# Shaping an antibody Fv against an Ignicoccus thioredoxin domain-containing protein

How does a binder grip a surface where acidic and basic side chains lie beside exposed hydrophobic ones? Polar groups need partners to replace the water they lose, while nonpolar groups need a close fit. A site on a thioredoxin domain-containing protein from Ignicoccus poses this problem for an antibody Fv.

Target sequence: MITSYEEFEEKIKEGVSVVVFTAEWVPASKRLVEKLVEYLENFKVKVIEVDVAMAPRVMSEERVFIIPTVKVYLNGKVVITQEDTTGNVAVDAEHLRRALKEVMKRKGVPLR

Starting Fv: VH: EVKLEESGGGLVQPGGSMKLSCAASGFTFSKKNMDWVRQSPEKGLEWVAEIEKEAYDYATNYAESVKGRFTISRDDSRSVVYLQMNNLKPEDTGIYYCTGGTLEYWGQGTTLTVSS VL: DIVLTQSPASLAVSLGQRATISCRASESASSSGLNFMNWFQQKAGQPPKFLIYAASNLASGVPARFSGSGSGTDFSLIIHPVEEDDTAVYFCQQFLKLPWTFGGGTKLEIK

Predicted complex (target, then binder):
Amino acid sequence: MITSYEEFEEKIKEGVSVVVFTAEWVPASKRLVEKLVEYLENFKVKVIEVDVAMAPRVMSEERVFIIPTVKVYLNGKVVITQEDTTGNVAVDAEHLRRALKEVMKRKGVPLR
Amino acid sequence: EVKLEESGGGLVQPGGSMKLSCAASGFTFSKKNMDWVRQSPEKGLEWVAEIEKEAYDYATNYAESVKGRFTISRDDSRSVVYLQMNNLKPEDTGIYYCTGGTLEYWGQGTTLTVSS
Amino acid sequence: DIVLTQSPASLAVSLGQRATISCRASESASSSGLNFMNWFQQKAGQPPKFLIYAASNLASGVPARFSGSGSGTDFSLIIHPVEEDDTAVYFCQQFLKLPWTFGGGTKLEIK
């Protein structure tokens, strides 16, 4: 569980990190983490949860204003931000999976 | 210990230019967003500009009142943030604070006076 | 822009008593159950000092006699018990929506 900005930066610094910003009072945000773990299990990516109540400085430095928010980092640099989730976690995870494939293809980054 | 130190303020005529600098230490500079905030008796505290960290490609945002006249920039290798101010107006007069970490850290400020 | 209105503009409070400072936002400074309001303390001749973030979280080194609360459009800073060192101007600041905006300040004096 991430509680500091320094810990967050260490976890995202290398490779492809799919970060889900969650809160206990938004249960769909927690379920989205589980769905993304499932939908991305065959990809060479890390799925990371940041609970904003446990890590409020990460929330503020990453400019997270909506829960859930999904940000994808490539070697510590943000390449996708998804803030427009529908609340249907299967749909939201599929949208993220498709965006991930498209962006990484254009950047020449293998996902497998 | 976090330290932000502004420099470059002074007296300037309306229409003139000035460049402020802010030297930073005590934190990992490349991983923090940086902002300028100014303070005057008439307007109180006003956010002026931001430059995001490397992870966000150094994206910039400006207050409407300074857009097109001010340019924020940073040099991560030297841990310095700059504010280039052109076409200065009397209403730009105030104390300019360098801030970091989304307004968490503040310098002592440098004073700009725009007067004929 | 989100306009922040602080009240009162100034107050004088006896040592050991409670000081309450209010901040009202022209539109909600909350989203997804999160409160995007900070508080700063500014003593004469000094820069603002980060005091409270996200409405109710104390910044590092801030004593427990400071507290913050509120949501939506209404936020409060409470100092209890007030000490001599608390003489300052206090500002609220929202960080939900650019441009970041500040309240006009509340001057606290200890009598």
């Amino acid at each position: 569980m991430i509680t500091s900005y320094e810990e967050f930066e260490e976890k995202i610094k290398e490779g492809v990190s799919v970060v889900v910003f969650t809160a206990e009072w938004v249960p769909a945000s927690k379920r989205l983490v589980e769905k993304l773990v499932e939908y991305l299990e065959n990809f060479k990516v890390k799925v990371i949860e940041v609970d904003v109540a446990m890590a409020p400085r990460v929330m503020s430095e990453e400019r997270v204003f909506i829960i859930p928010t999904v940000k994808v980092y490539l070697n510590g640099k943000v390449v996708i931000t998804q803030e427009d989730t529908t609340g249907n976690v299967a749909v939201d995870a599929e949208h993220l999976r498709r965006a991930l494939k498209e962006v990484m293809k254009r950047k020449g980054v293998p996902l497998r | 210990e976090v330290k932000l130190e502004e420099s470059g303020g002074g007296l300037v005529q309306p229409g003139g230019s000035m460049k402020l600098s802010c030297a930073a230490s005590g934190f990992t500079f490349s991983k923090k967003n940086m902002d300028w905030v100014r303070q005057s008796p008439e307007k109180g505290l006003e956010w002026v500009a931001e430059i995001e960290k490397e992870a966000y490609d150094y994206a910039t945002n400006y207050a409407e009142s300074v857009k097109g006249r001010f340019t924020i920039s940073r040099d991560d290798s030297r841990s310095v943030v700059y504010l280039q101010m052109n076409n200065l107006k009397p209403e730009d007069t105030g104390i300019y604070y360098c801030t970091g970490g989304t307004l968490e850290y503040w310098g002592q400020g440098t004073t700009l006076t725009v007067s004929s | 822009d989100i306009v922040l209105t602080q009240s009162p503009a100034s107050l004088a409070v006896s040592l050991g008593q409670r000081a309450t400072i209010s901040c009202r936002a022209s539109e909600s400074a909350s989203s997804s159950g999160l409160n995007f309001m900070n508080w700063f303390q500014q003593k004469a001749g000094q820069p603002p000092k980060f005091l409270i973030y996200a409405a109710s979280n104390l910044a590092s080194g801030v004593p427990a006699r400071f507290s913050g609360s509120g949501s939506g459009t209404d936020f409060s800073l409470i100092i209890h018990p007030v000490e001599e060192d608390d003489t300052a101007v206090y500002f609220c600041q929202q960080f939900l929506k650019l441009p970041w905006t500040f309240g006009g300040g509340t001057k606290l004096e200890i009598k």

All structures and effects on binding here are computed, not measured. Numbering runs sequentially along each chain, and binder residues are marked VH or VL. Each design is built from and compared with the parent, the best design so far, and its replacements carry forward only if it ranks higher.

## VL leucine 96 to lysine

Changing VL leucine 96 to lysine leaves predicted affinity about the same. This CDR-L3 leucine rests against target Phe65, which the lysine only grazes, so that hydrophobic contact seems to contribute little. The parent keeps leucine.

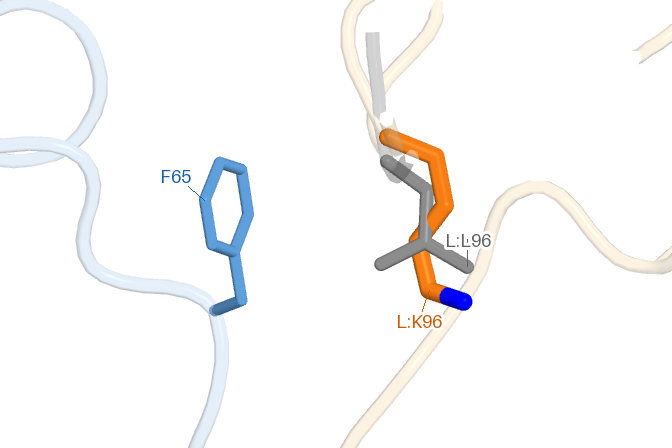
VL leucine 96 to lysine near target Phe65, with the old side chain in gray, the new one in orange and the target in blue. In every panel, a dashed line is a polar contact in that particular model; a bond that most other predictions lack is treated as absent in the text.

## VH glutamate 54 to tryptophan

Replacement of VH glutamate 54 to tryptophan is predicted to improve binding. In CDR-H2, the glutamate hardly reaches target Lys77, whereas the tryptophan lies against both Gly76 and Lys77. A broad ring probably gains more from this backbone and the lysine's hydrocarbon stem than a loosely placed acid gains from the charge. Although VH Lys31 loses its salt bridge to target Glu9, this design becomes the parent.

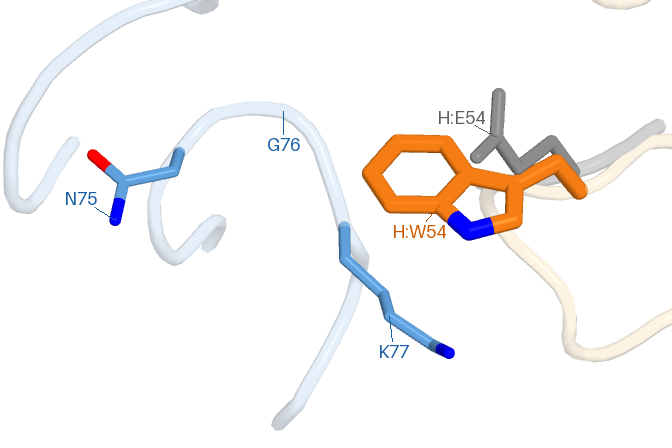
VH glutamate 54 to tryptophan, with target Asn75, Gly76 and Lys77.

## VH glycine 101 to valine and VL serine 32 to methionine

With VH glycine 101 to valine and VL serine 32 to methionine, predicted affinity falls sharply. In CDR-H3, valine loses the hydrogen bond from the glycine backbone to target Arg57. In CDR-L1, methionine keeps its backbone bond to target Trp25 but gives up contact with Ile66 and a hydrogen bond to the Ile67 backbone. Either position may need a small residue, but this design cannot separate them.

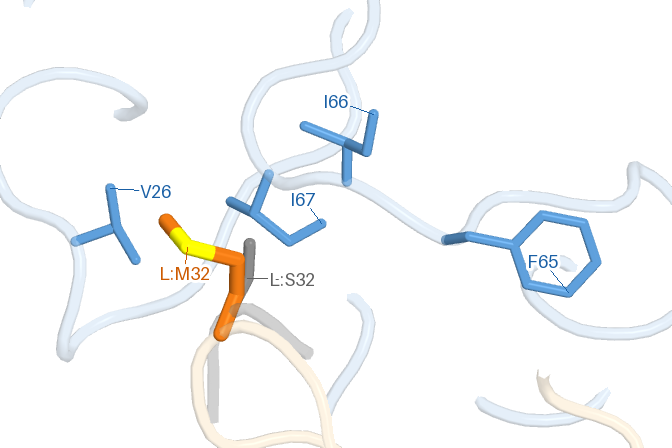
VL serine 32 to methionine, with target Val26, Phe65, Ile66 and Ile67.

## VH glycine 101 to alanine

Changing VH glycine 101 to alanine is predicted to be harmless, with no clear gain. The backbone hydrogen bond to target Arg57 survives, suggesting room for a methyl group, though perhaps not for a branched side chain. Glycine stays.

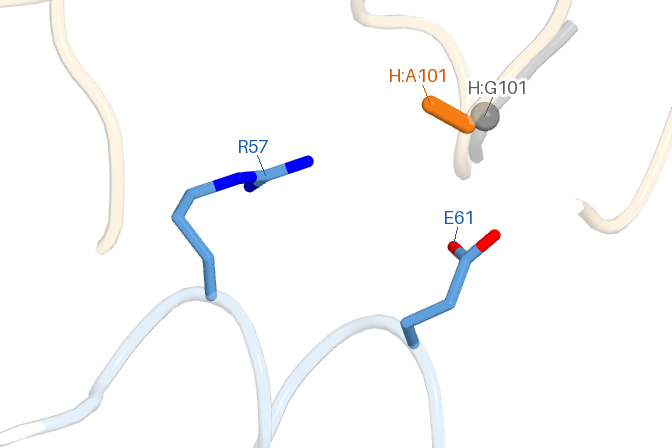
VH glycine 101 to alanine beside target Arg57 and Glu61.

## VL leucine 96 to glutamine

The design with VL leucine 96 to glutamine ranks level with the parent. Like lysine, glutamine makes scant contact with target Phe65; elsewhere, VH Glu52 gains a salt bridge to target Arg63. Both polar replacements suggest that this position need not be hydrophobic.

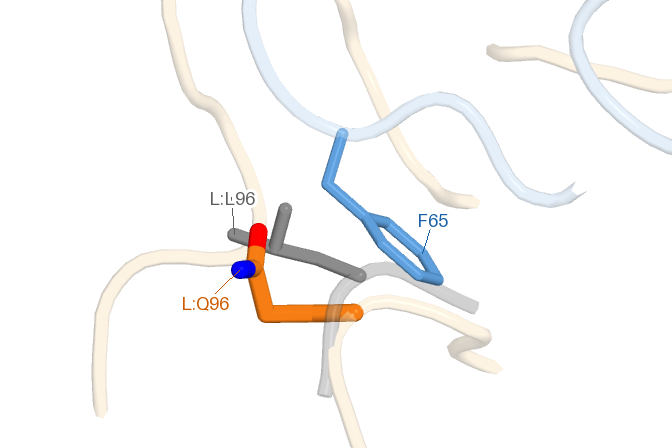
VL leucine 96 to glutamine beside target Phe65.

## VL tryptophan 100 to glutamate

Predicted affinity holds steady on changing VL tryptophan 100 to glutamate. The CDR-L3 ring leans on target Arg63, while the glutamate finds no lasting partner despite its complementary charge. VH Asn33 also loses a hydrogen bond to the target Glu61 backbone. The contacts do not explain why these losses cost so little.

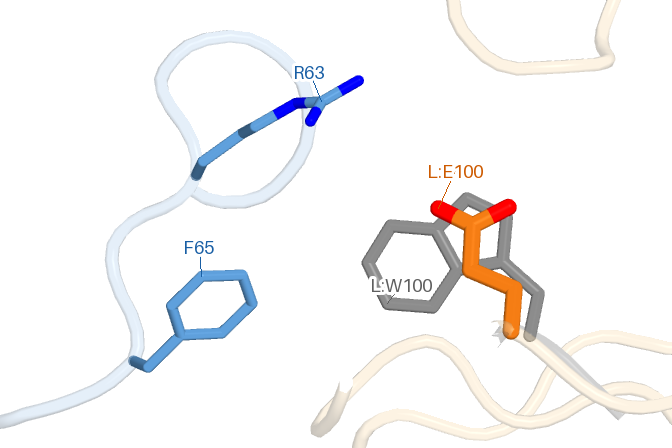
VL tryptophan 100 to glutamate, with target Arg63 and Phe65.

## VH tyrosine 56 to histidine

Changing VH tyrosine 56 to histidine gives a comparable predicted binder. This CDR-H2 tyrosine hydrogen-bonds to target Glu62, Lys71 and Tyr73 and nestles against Glu62 and Val78. Histidine retains the packing and the Glu62 bond, so a smaller polar ring appears sufficient. The parent keeps tyrosine.

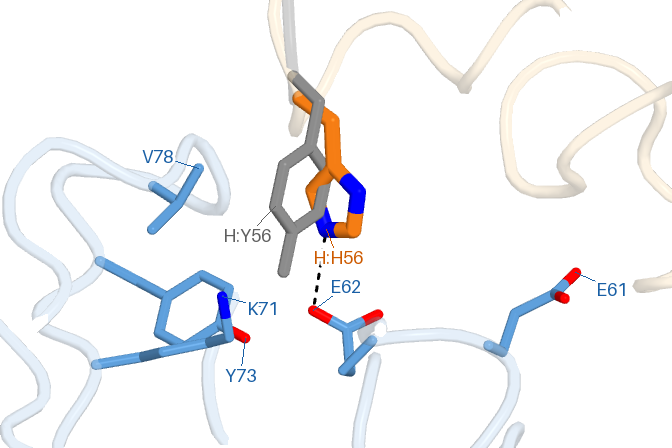
VH tyrosine 56 to histidine among target Glu62, Lys71, Tyr73 and Val78.

## VH tyrosine 56 to arginine

Changing VH tyrosine 56 to arginine is predicted to impair binding. Arginine bonds to the target Glu62 backbone and touches Arg63, but abandons the packing on Glu62 and Val78 that both rings provide. It also brings positive charge near target Lys71. Lost fit and repulsion plausibly explain why it fares worse than histidine.

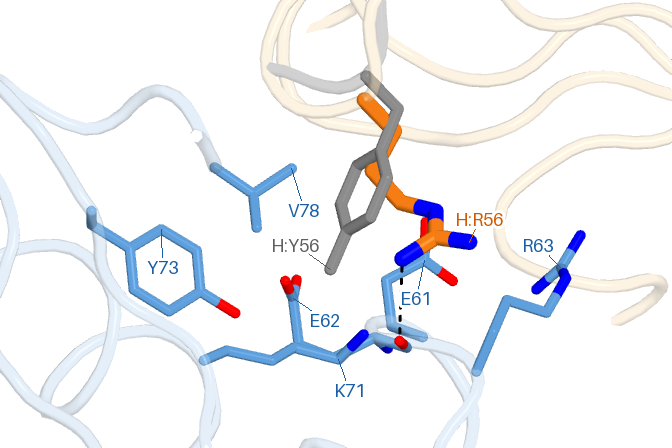
VH tyrosine 56 to arginine among target Glu62, Arg63, Lys71 and Val78.

## VH glutamate 104 to glutamine

Changing VH glutamate 104 to glutamine is predicted to be neutral. The CDR-H3 salt bridge to target Arg57 disappears, while VH Glu52 gains one to target Arg63. These may offset each other, or the original pair may barely repay the cost of shedding water.

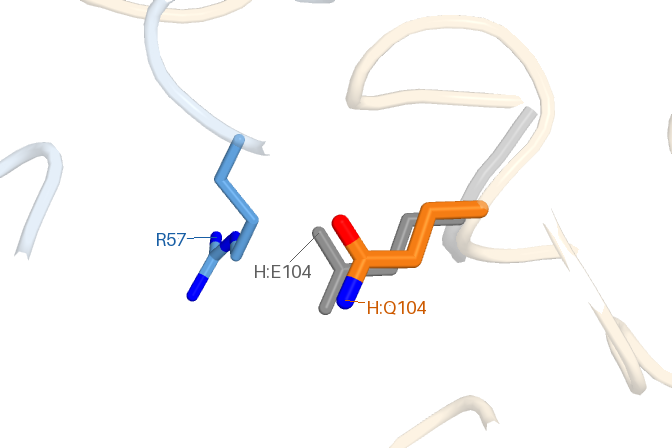
VH glutamate 104 to glutamine beside target Arg57.

## VL serine 32 to asparagine and VL phenylalanine 36 to valine

Combining VL serine 32 to asparagine with VL phenylalanine 36 to valine yields a poorer predicted binder. Asparagine preserves the hydrogen bonds to target Trp25 and Ile67 but loses contact with Ile66. Valine still meets target Phe65 but no longer reaches Met59. Thinner packing by CDR-L1 is a likely cause, and either replacement could be responsible.

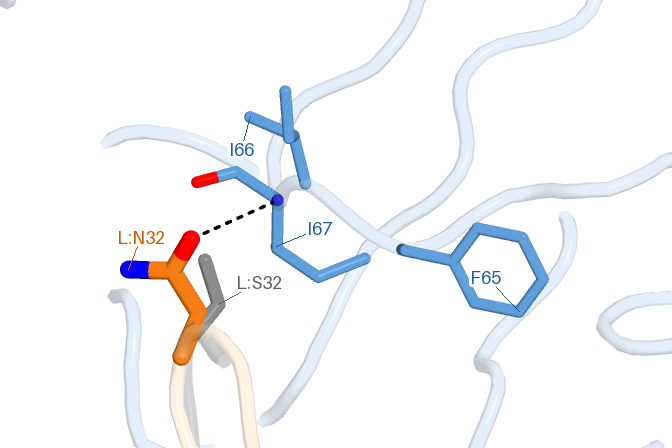
VL serine 32 to asparagine, with target Phe65, Ile66 and Ile67.

## VH alanine 55 to tryptophan

Changing VH alanine 55 to tryptophan is predicted to be very harmful. The alanine joins CDR-H2 to target Val78, a strand residue, through a hydrogen bond between backbones. Tryptophan touches target Tyr5, Gly76 and Lys77 but loses that bond, and neighboring VH Tyr56 loses its packing on target Glu62 and its bond to Tyr73. The bulky ring probably displaces a well-seated loop, at a cost its new contacts cannot repay.

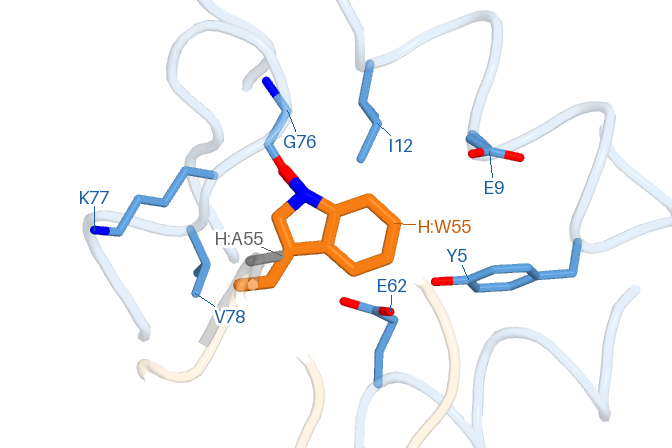
VH alanine 55 to tryptophan, with target Tyr5, Gly76, Lys77 and Val78.

## VL tyrosine 53 to histidine

The design with VL tyrosine 53 to histidine ranks higher and becomes the parent. At this framework position, both rings sit against target Pro56 and Arg57, but histidine adds hydrogen bonds to Arg57 and Ser60. Its compact ring seems to place polar atoms where this helix can use them. Elsewhere, VH Lys32 now meets target Tyr5, and VL Phe95 meets target Met59.

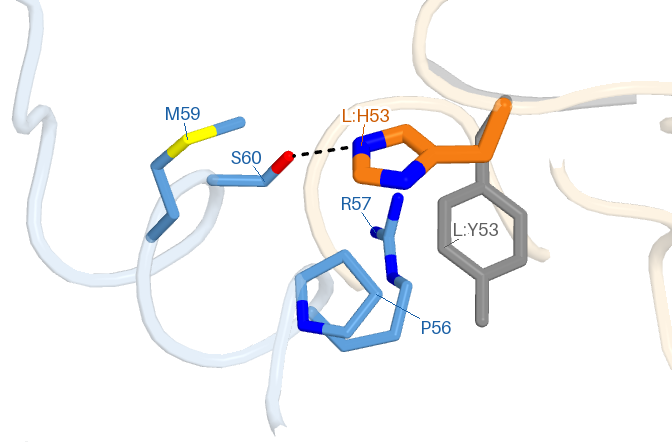
VL tyrosine 53 to histidine, with target Pro56, Arg57, Met59 and Ser60.

## VH asparagine 33 to arginine and VL asparagine 57 to tyrosine

With VH asparagine 33 to arginine and VL asparagine 57 to tyrosine, predicted affinity rises, and both carry forward. In CDR-H1, asparagine bonds only to target Glu61; arginine bonds to the backbones of Ser60 and Glu61 and lies along Glu61 and Arg63, despite the latter's like charge. In CDR-L2, tyrosine turns a glancing contact with target Pro56 into packing against Ala53 and Pro56. Salt bridges also form elsewhere, to target Glu6, Glu9 and Arg63. Longer reach may help at both positions, but the credit belongs to the pair.

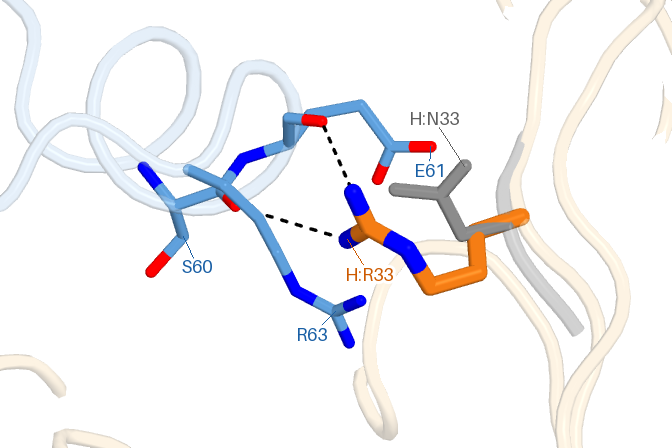
VH asparagine 33 to arginine, with target Ser60, Glu61 and Arg63.

## VH lysine 31 to glutamate and VH glutamate 104 to valine

Together, VH lysine 31 to glutamate and VH glutamate 104 to valine leave the ranking essentially unchanged. Their respective salt bridges to target Glu9 and Arg57 vanish, and the new CDR-H1 glutamate sits near the like-charged Glu9, though its backbone still bonds to target Tyr5. These charge pairs appear dispensable, perhaps because water screens them.

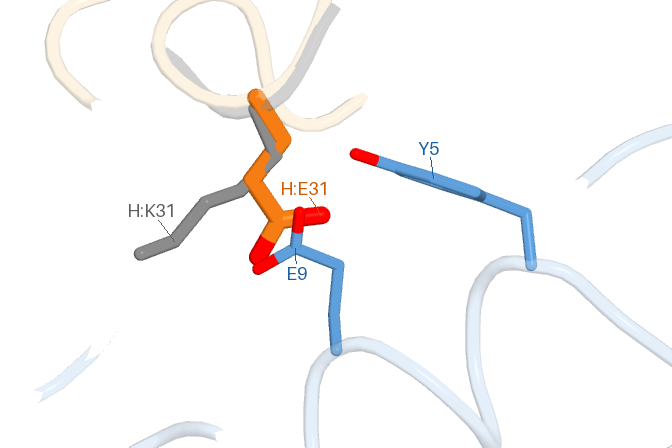
VH lysine 31 to glutamate beside target Tyr5 and Glu9.

## VH aspartate 57 to alanine

Changing VH aspartate 57 to alanine has little predicted effect. The CDR-H2 aspartate pairs with target Lys77, whereas alanine makes no persistent contact. Once again, a salt bridge seems to matter less than its appearance suggests.

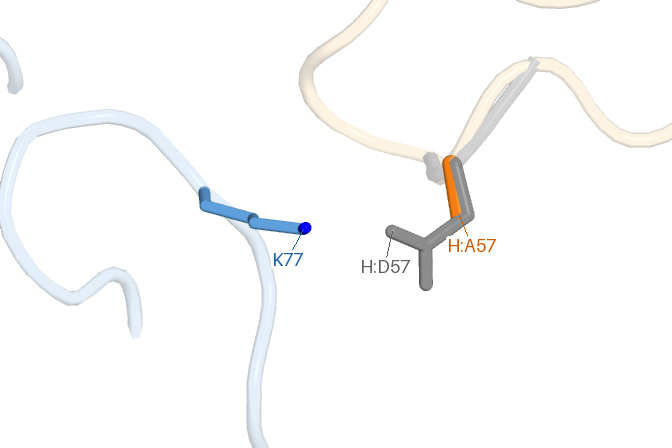
VH aspartate 57 to alanine beside target Lys77.

## VH arginine 33 to asparagine and VL histidine 53 to tyrosine

Returning VH arginine 33 to asparagine and VL histidine 53 to tyrosine makes a far poorer predicted binder. Asparagine holds on to target Glu61 but loses the Ser60 backbone bond and the Arg63 contact. Tyrosine settles against target Pro56, Met59 and Ser60, giving up histidine's hold on Arg57. VL Tyr57 remains but apparently cannot compensate, and the share of each reversal is unresolved.

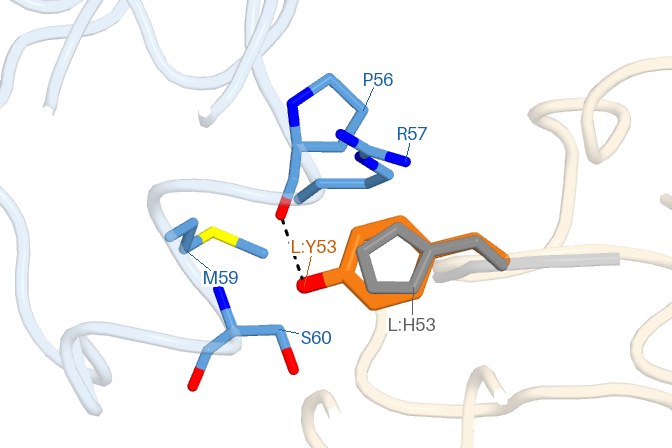
VL histidine 53 to tyrosine, with target Pro56, Arg57, Met59 and Ser60.

## VH lysine 32 to phenylalanine

The design with VH lysine 32 to phenylalanine ranks alongside the parent. Both side chains rest against target Tyr5 from CDR-H1, but only lysine pairs with target Glu6, so the charge seems optional. Lysine stays.

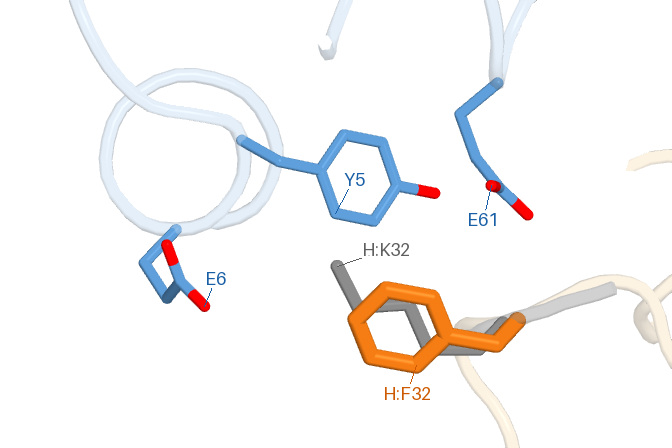
VH lysine 32 to phenylalanine, with target Tyr5, Glu6 and Glu61.

## What this target wants from a binder

The best design carries VH Arg33, VH Trp54, VL His53 and VL Tyr57. It ranks far higher than the starting Fv, and its interface is predicted with confidence.

Final Fv: VH: EVKLEESGGGLVQPGGSMKLSCAASGFTFSKKRMDWVRQSPEKGLEWVAEIEKWAYDYATNYAESVKGRFTISRDDSRSVVYLQMNNLKPEDTGIYYCTGGTLEYWGQGTTLTVSS VL: DIVLTQSPASLAVSLGQRATISCRASESASSSGLNFMNWFQQKAGQPPKFLIHAASYLASGVPARFSGSGSGTDFSLIIHPVEEDDTAVYFCQQFLKLPWTFGGGTKLEIK

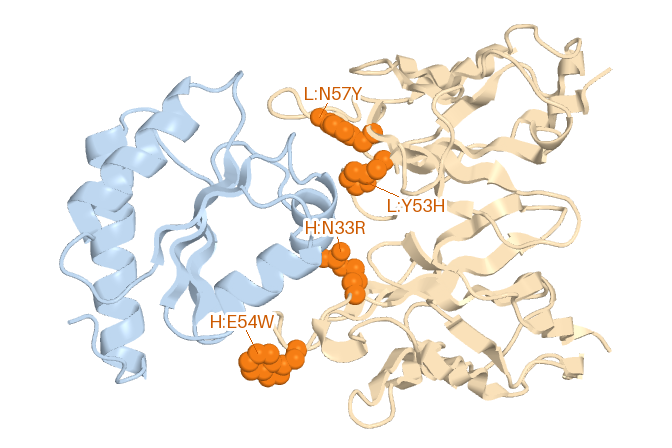
The final complex, with the target in pale blue, the binder in pale orange and side chains that differ from the start as orange spheres.

Along the target helix from Pro56 to Glu62, the predictions favor side chains that combine packing with hydrogen bonds. A compact polar ring, histidine, suits VL 53, while a long arginine at VH 33 and an aromatic tyrosine at VL 57 are supported as a pair. Near target Lys77 and Val78, they favor a broad ring at VH 54, a small residue that preserves the backbone bond at VH 55, and a polar ring at VH 56.

The predictions argue against bulk at VH 55 and arginine at VH 56. Paired replacements also suggest keeping VH 101 small and leaving VL Ser32 and VL Phe36 on the hydrophobic patch around target Phe65. By contrast, VL 96, VL 100 and the charged residues at VH 31, 32, 57 and 104 tolerate the replacements tried. Predicted binding here seems to depend more on close fit and intact backbone hydrogen bonds than on those salt bridges.